# Side-chain swaps in a minibinder against Natronomonas thioredoxin

The site on thioredoxin from Natronomonas poses a mixed chemical problem. It consists largely of loops, where backbone groups and charged side chains lie beside nonpolar ones, so a binder has to cover hydrophobic surface while replacing the hydrogen bonds that polar groups make with water.

Target sequence: MSVTLKDFYADWCGPCKTQDPILEELAEDYPDVEFDKVDVDSEQDVANEYQVRSLPTLIVENDQGVVERFVGVTQRDDLETALGDAGA

Starting binder, 90 residues: RSLLEELVDALREYGIIVDEDVYRALEEAQDDPEDLAEALYEQYEGYEDEDDVFRQIEDMLDDMENNEYSPHPYMFRRIRDALRRLRRRR

A model of the two together, with the target as the first chain:
């Protein structure tokens, strides 16, 4: 089961700066999860595909599709639950 | 700085995506608080996470209303009040 956490962000997004260290620490404990940072300014097609309208938006997905979607700063516990549900 | 420019900068700082279509809709409001609120409502409503997005917008407007260094603090209050009225009508 391939698990990805997509982090939709932009350099102008203040709350994204709060989210970044949470994701950096989480990634240390989940080496098999792909942490995919999506810059909405340079990857507008991807942001549109996932209908992202505010940042940060975090999407946990696996080979079967989207497992969970979070809007706004999201704490580690909620992300870990979603990663487990996705198969990580 | 114009009200439009201040509004767009604040929206982005709070993580709200302002693409070309949103920017154009806000520009057409010609700095009228009621028309700006209507544009915000129309551009961001209709999505599954719209309640989260509107909460972020209203938080931004509250903060901008209380910002003593903003050249337009009372305009942000008017935008917020108008946006709240539009959201209550559903």

All structures and outcomes described here come from computation, and none from measurement. Each variant is made from, and compared with, the best design so far, called the parent. Target residues are always marked as such, and all others belong to the binder.

## The first two helices and outlying positions

With tyrosine in place of Glu13, in the first helix, the computed result is tighter binding to the target. The backbone hydrogen bond to target Gly14 persists, and tyrosine also rests against that glycine. An uncharged, largely nonpolar side chain may suit this spot better than a carboxylate does. This variant becomes the parent.

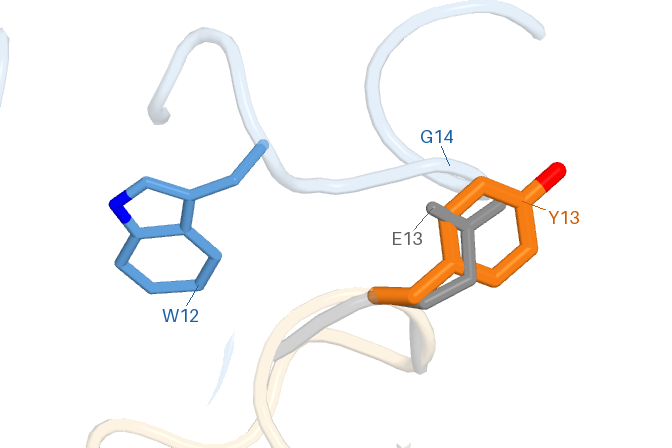
Tyrosine (new side chain, orange) in place of Glu13 (old side chain, gray), with target Trp12 and Gly14 in blue. Only one of the repeated predictions is pictured each time, with dashes for its possible hydrogen bonds; a bond that most other predictions lack is treated as absent in the text.

After lysine is put in place of Tyr13 and glutamate in place of loop residue Asp49, the binder is predicted to bind far more loosely. Lys13 loses the backbone hydrogen bond and only grazes target Trp12, Gly14 and Pro15. Glu49 still lies against target Val71 but, despite keeping the negative charge, lacks aspartate's salt bridge to target Arg69. Either swap or both could be responsible, and neither is kept.

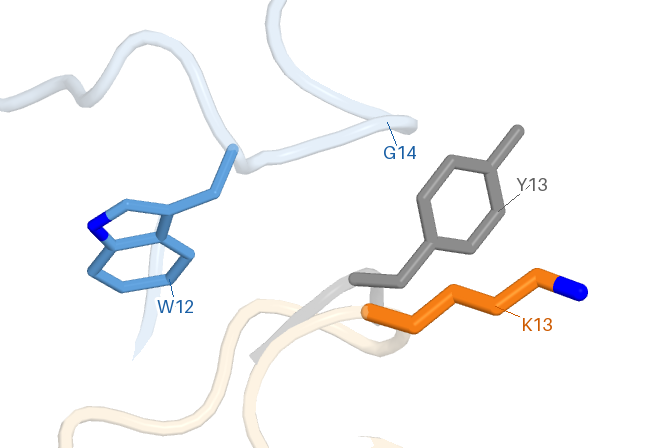
Lysine in place of Tyr13, with target Trp12 and Gly14.

When introduced into the second helix, aspartate in place of Val22 is predicted to improve binding. Valine hardly reaches target Arg53, whereas aspartate forms a salt bridge with it. The binder's Ile17, Tyr44 and Tyr47 already gather around this arginine, and a countercharge plausibly makes it easier to enclose. Asp22 is carried forward.

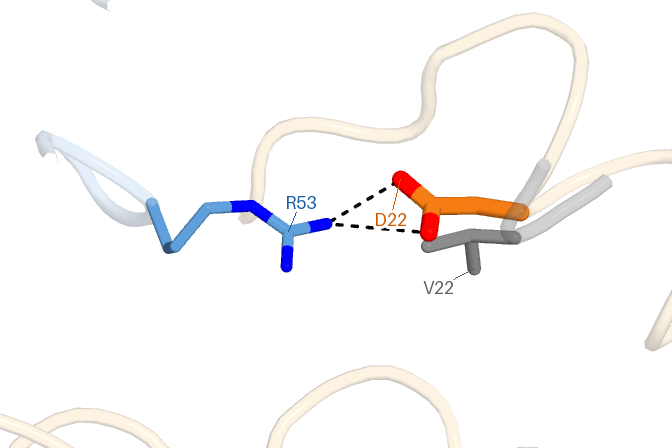
Aspartate in place of Val22, with target Arg53.

For glutamate in place of Asp81, in the fifth helix, computed binding is essentially unaltered. Neither residue makes a lasting contact with the target, so the extra methylene has no evident partner. The parent keeps Asp81.

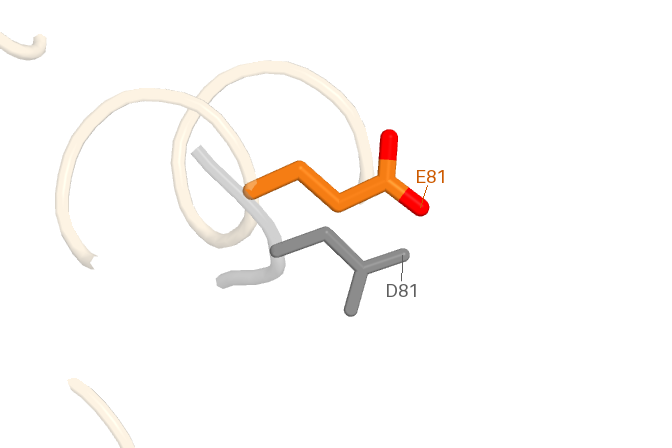
Glutamate in place of Asp81, with no target residue near enough to draw.

## The binder's loops and their surroundings

After proline is put in place of Glu48, in the loop between the third and fourth helices, the binder is predicted to bind more tightly. Glutamate has no persistent partner, but proline sits against target Gln51. Neighbouring Tyr47 now meets that glutamine too, while Asp49 gives up its packing against target Arg69. The proline ring restricts the backbone and may hold the loop in a shape that fits this surface. Pro48 joins the parent.

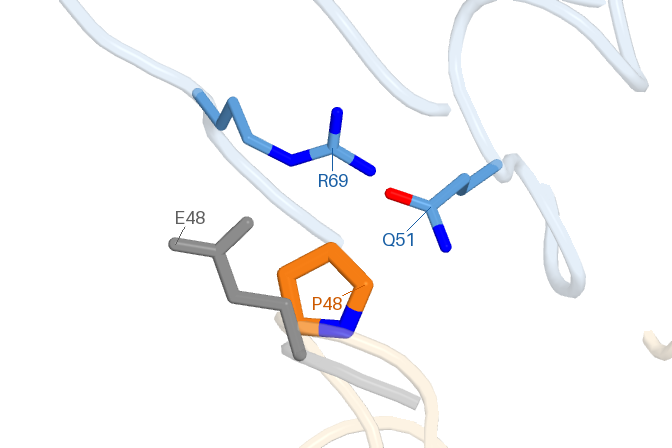
Proline in place of Glu48, with target Gln51 and Arg69.

When introduced into the loop after the first helix, leucine in place of Ile17 is predicted to impair binding severely. Isoleucine nestles among target Val40, Val52, Arg53 and Leu55. Leucine retains the arginine and leucine contacts and the backbone hydrogen bond to target Arg53, but leaves the valines for target Trp12. Because these side chains are isomers, the loss probably reflects shape, with branching next to the backbone giving the better fit. Ile17 stays.

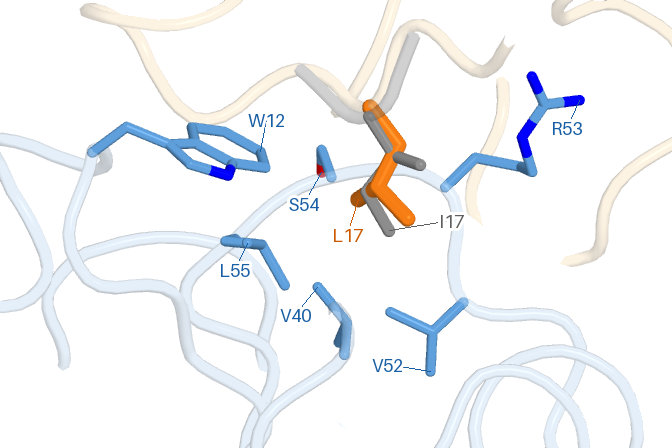
Leucine in place of Ile17, with target Trp12, Val40, Val52, Arg53, Ser54 and Leu55.

With alanine in place of loop residue Ile16 and glutamate in place of Asp52 in the fourth helix, computed binding is weaker. Ile16 brushes target Trp12, Arg53 and Ser54, and alanine no longer reaches the serine. Glu52 lies against target Val71 as aspartate does. Elsewhere, Asp49 gains packing against target Arg53 and hydrogen bonds to the backbone of target Arg53 and Ser54. These contacts do not explain the decline, which cannot be assigned to either swap alone. Both are dropped.

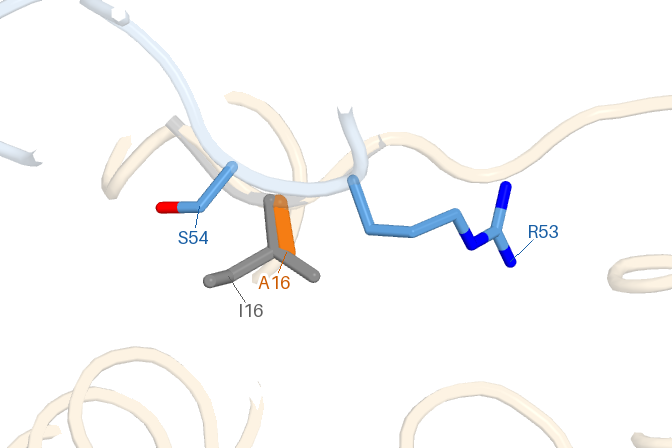
Alanine in place of Ile16, with target Arg53 and Ser54.

After methionine is put in place of Asp22, in the second helix, the binder is expected to bind much more loosely. The salt bridge to target Arg53 disappears and methionine finds no stable contact, although Asp49 again leans on target Arg69. Both nonpolar residues tried here fare worse than aspartate, which suggests that charge pairing is what this position contributes. The parent retains Asp22.

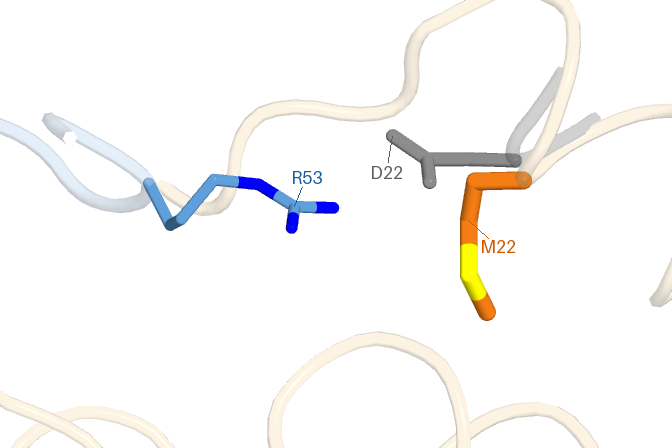
Methionine in place of Asp22, with target Arg53.

When introduced alone, valine in place of Ile16 has no appreciable effect on predicted binding. The shorter side chain still skims target Trp12 and Arg53 but not target Ser54, and Gln56 gains a hydrogen bond to the backbone of target Leu55. This loop position seems peripheral enough to spare a carbon. The swap is not adopted.

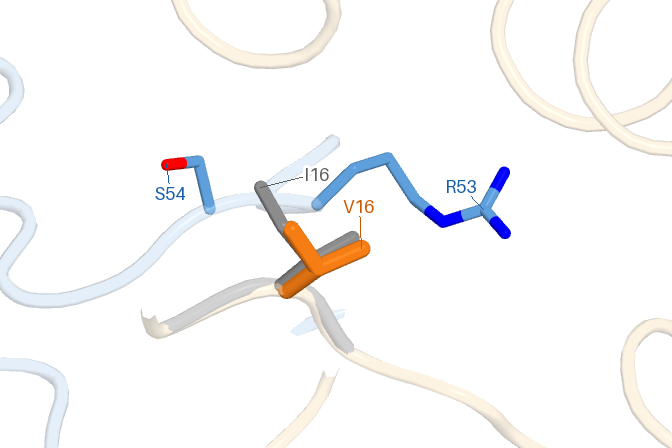
Valine in place of Ile16, with target Arg53 and Ser54.

For histidine in place of Ile17, computed binding is far weaker. Histidine touches target Trp12, Val40 and Arg53, and it preserves and even extends the hydrogen bonding to the arginine. However, it loses isoleucine's contacts with target Val52 and Leu55. A flat, polar ring probably fits this nonpolar patch poorly, and like leucine it misses target Val52. The parent is unchanged.

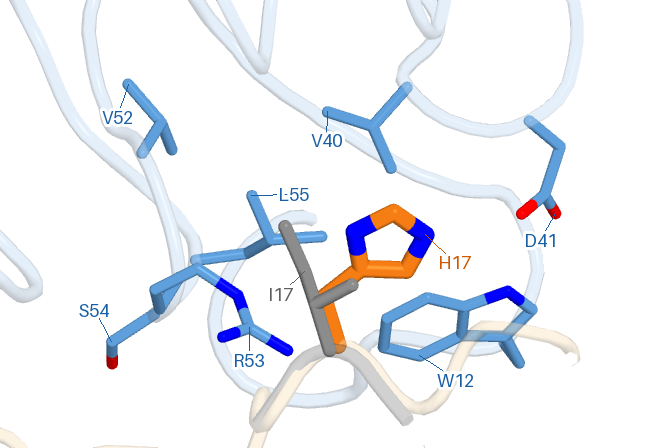
Histidine in place of Ile17, with target Trp12, Val40, Asp41, Val52, Arg53, Ser54 and Leu55.

## From the third helix to the fifth

After serine is put in place of Val53 in the fourth helix and aspartate in place of Tyr74 in the fifth, the binder is expected to bind more tightly. Where valine simply rests against target Ser54, serine forms a hydrogen bond with it. Position 74 has no sustained target contact before or after. Asp49 trades its salt bridge with target Arg69 and its contact with target Val71 for hydrogen bonds to the backbone of target Arg53 and Ser54, while Gln56 bonds to the backbone of target Leu55.

A small polar residue may let this network settle along the target loop, although neither swap is tested alone. The same Asp49 and Gln56 bonds appear separately in earlier variants that bring no gain, so they do not guarantee one. Ser53 and Asp74 both enter the parent.

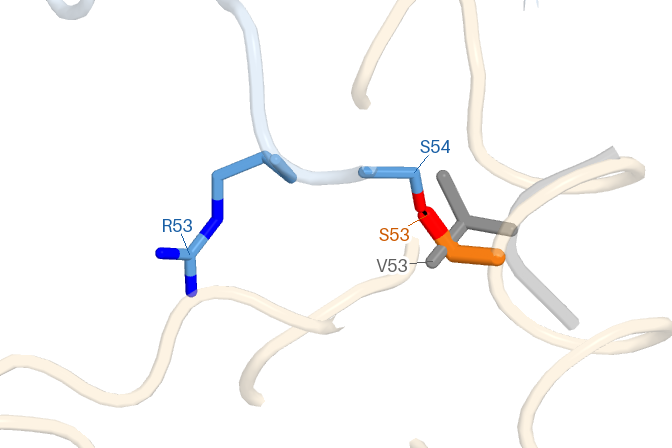
Serine in place of the binder's Val53, with target Arg53 and Ser54.

When introduced into this parent, leucine in place of Pro48 is expected to impair binding greatly. Proline here lies against target Gln51 and Arg69, whereas leucine holds on to neither. The hydrogen bonds from Asp49 and Gln56 to the target backbone also vanish. With both glutamate and leucine inferior, proline's hold on the loop shape seems to matter more than hydrophobicity alone. Pro48 remains.

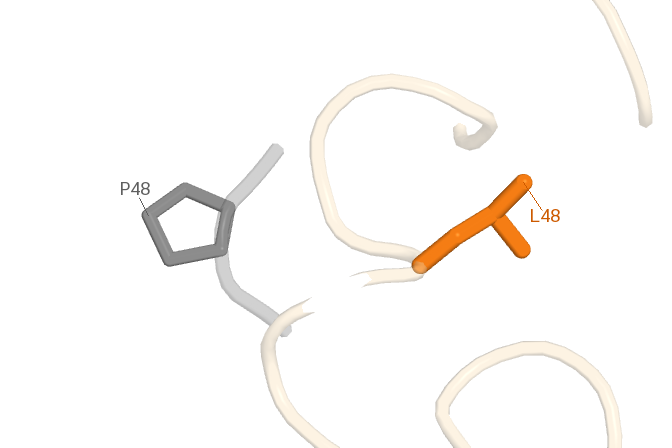
Leucine in place of Pro48, with the old binder overlaid on the new pose and no target residue near enough to draw.

With arginine in place of Glu38, in the third helix, computed binding is about the same. Neither side chain engages the target consistently, which is probably why even a charge reversal is tolerated. The parent keeps Glu38.

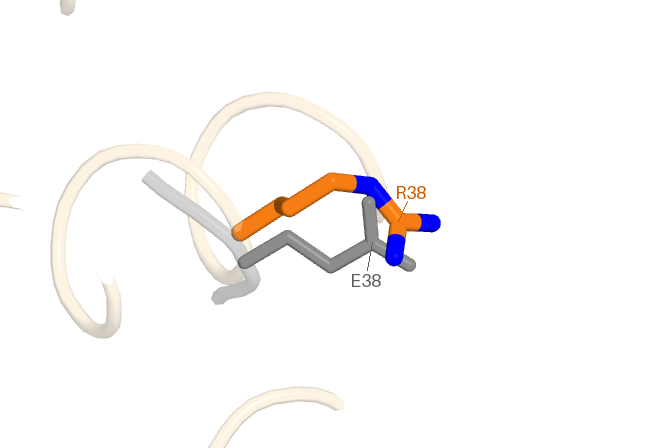
Arginine in place of Glu38, with no target residue within drawing range.

After alanine is put in place of Gln43, also in the third helix, the binder is predicted to bind much as before. Both residues hydrogen-bond to target Arg53 through their own backbone, so the glutamine side chain appears dispensable. The variant is not carried forward.

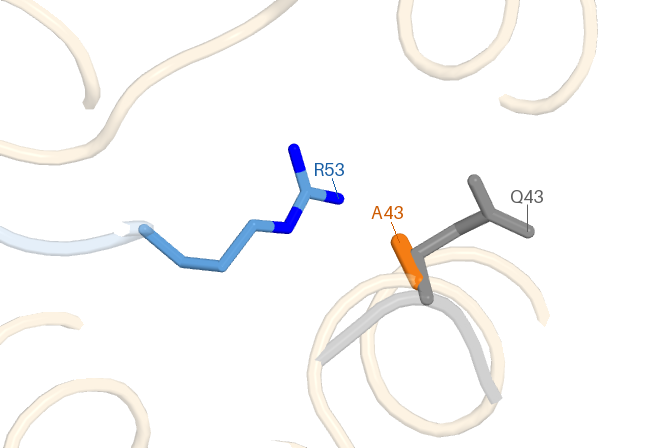
Alanine in place of Gln43, with target Arg53.

## The first helix and its adjoining loop

When introduced into the first helix, leucine in place of Tyr13 leaves predicted binding largely unchanged. The backbone hydrogen bond to target Gly14 survives, but the packing against it does not. Tyrosine's earlier advantage may therefore owe more to replacing glutamate with an uncharged residue than to the ring's contact. Tyr13 stays in the parent.

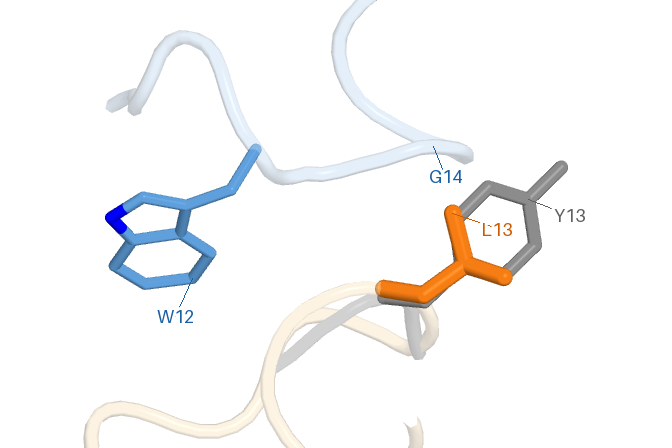
Leucine in place of Tyr13, with target Trp12 and Gly14.

For leucine in place of Tyr13 together with methionine in place of Gly15, computed binding is far weaker. In the parent, these positions make backbone hydrogen bonds to target Gly14 and Leu55, respectively. The variant cannot be placed reliably on the target, so its contacts are unknown. Since Leu13 alone is tolerated, suspicion falls on Met15, by itself or in combination. Glycine may allow a loop conformation or a close approach that a long side chain prevents. Neither swap is kept.

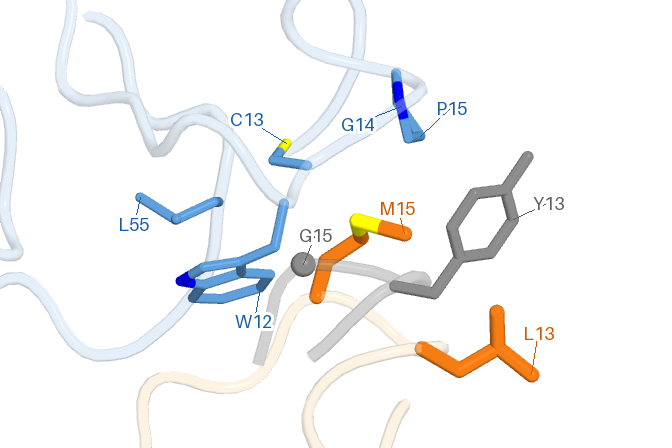
Methionine in place of Gly15 and leucine in place of Tyr13, with target Trp12, Cys13, Gly14, Pro15 and Leu55.

## The whole interface

The best design differs from the start by Tyr13, Asp22, Pro48, Ser53 and Asp74. It is predicted to bind far better than the starting binder, and its interface is modelled with confidence.

Final sequence: RSLLEELVDALRYYGIIVDEDDYRALEEAQDDPEDLAEALYEQYEGYPDEDDSFRQIEDMLDDMENNEYSPHPDMFRRIRDALRRLRRRR

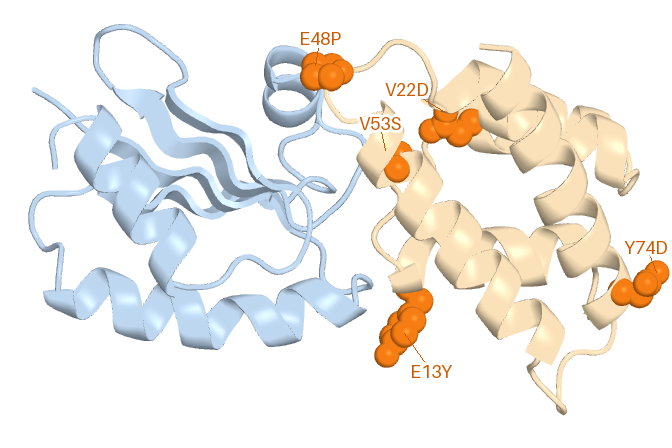
The final complex, with the target in pale blue, the binder in pale orange and side chains that differ from the start as orange spheres.

The predictions favor a binder built around the target loop from Gln51 to Leu55. Isoleucine at position 17 fits against target Val40, Val52 and Leu55, while target Arg53 is met by the aromatic residues Tyr44 and Tyr47 and a negative charge at position 22. Proline is preferred at 48, followed by polar side chains at 49, 53 and 56 that hydrogen-bond to the target loop, though Ser53 is supported only in company with Asp74. Glycine at 15 and an uncharged residue such as tyrosine or leucine at 13 go with close backbone pairing to target Leu55 and Gly14.

The predictions disfavor leucine or histidine at 17, a nonpolar residue at 22, loss of the proline at 48 and, probably, bulk at 15. They also disfavor Lys13 paired with Glu49, and Ala16 paired with Glu52. Valine at 16 and the swaps tried at 38, 43 and 81 make little computed difference, which suggests more freedom where a side chain scarcely meets the target.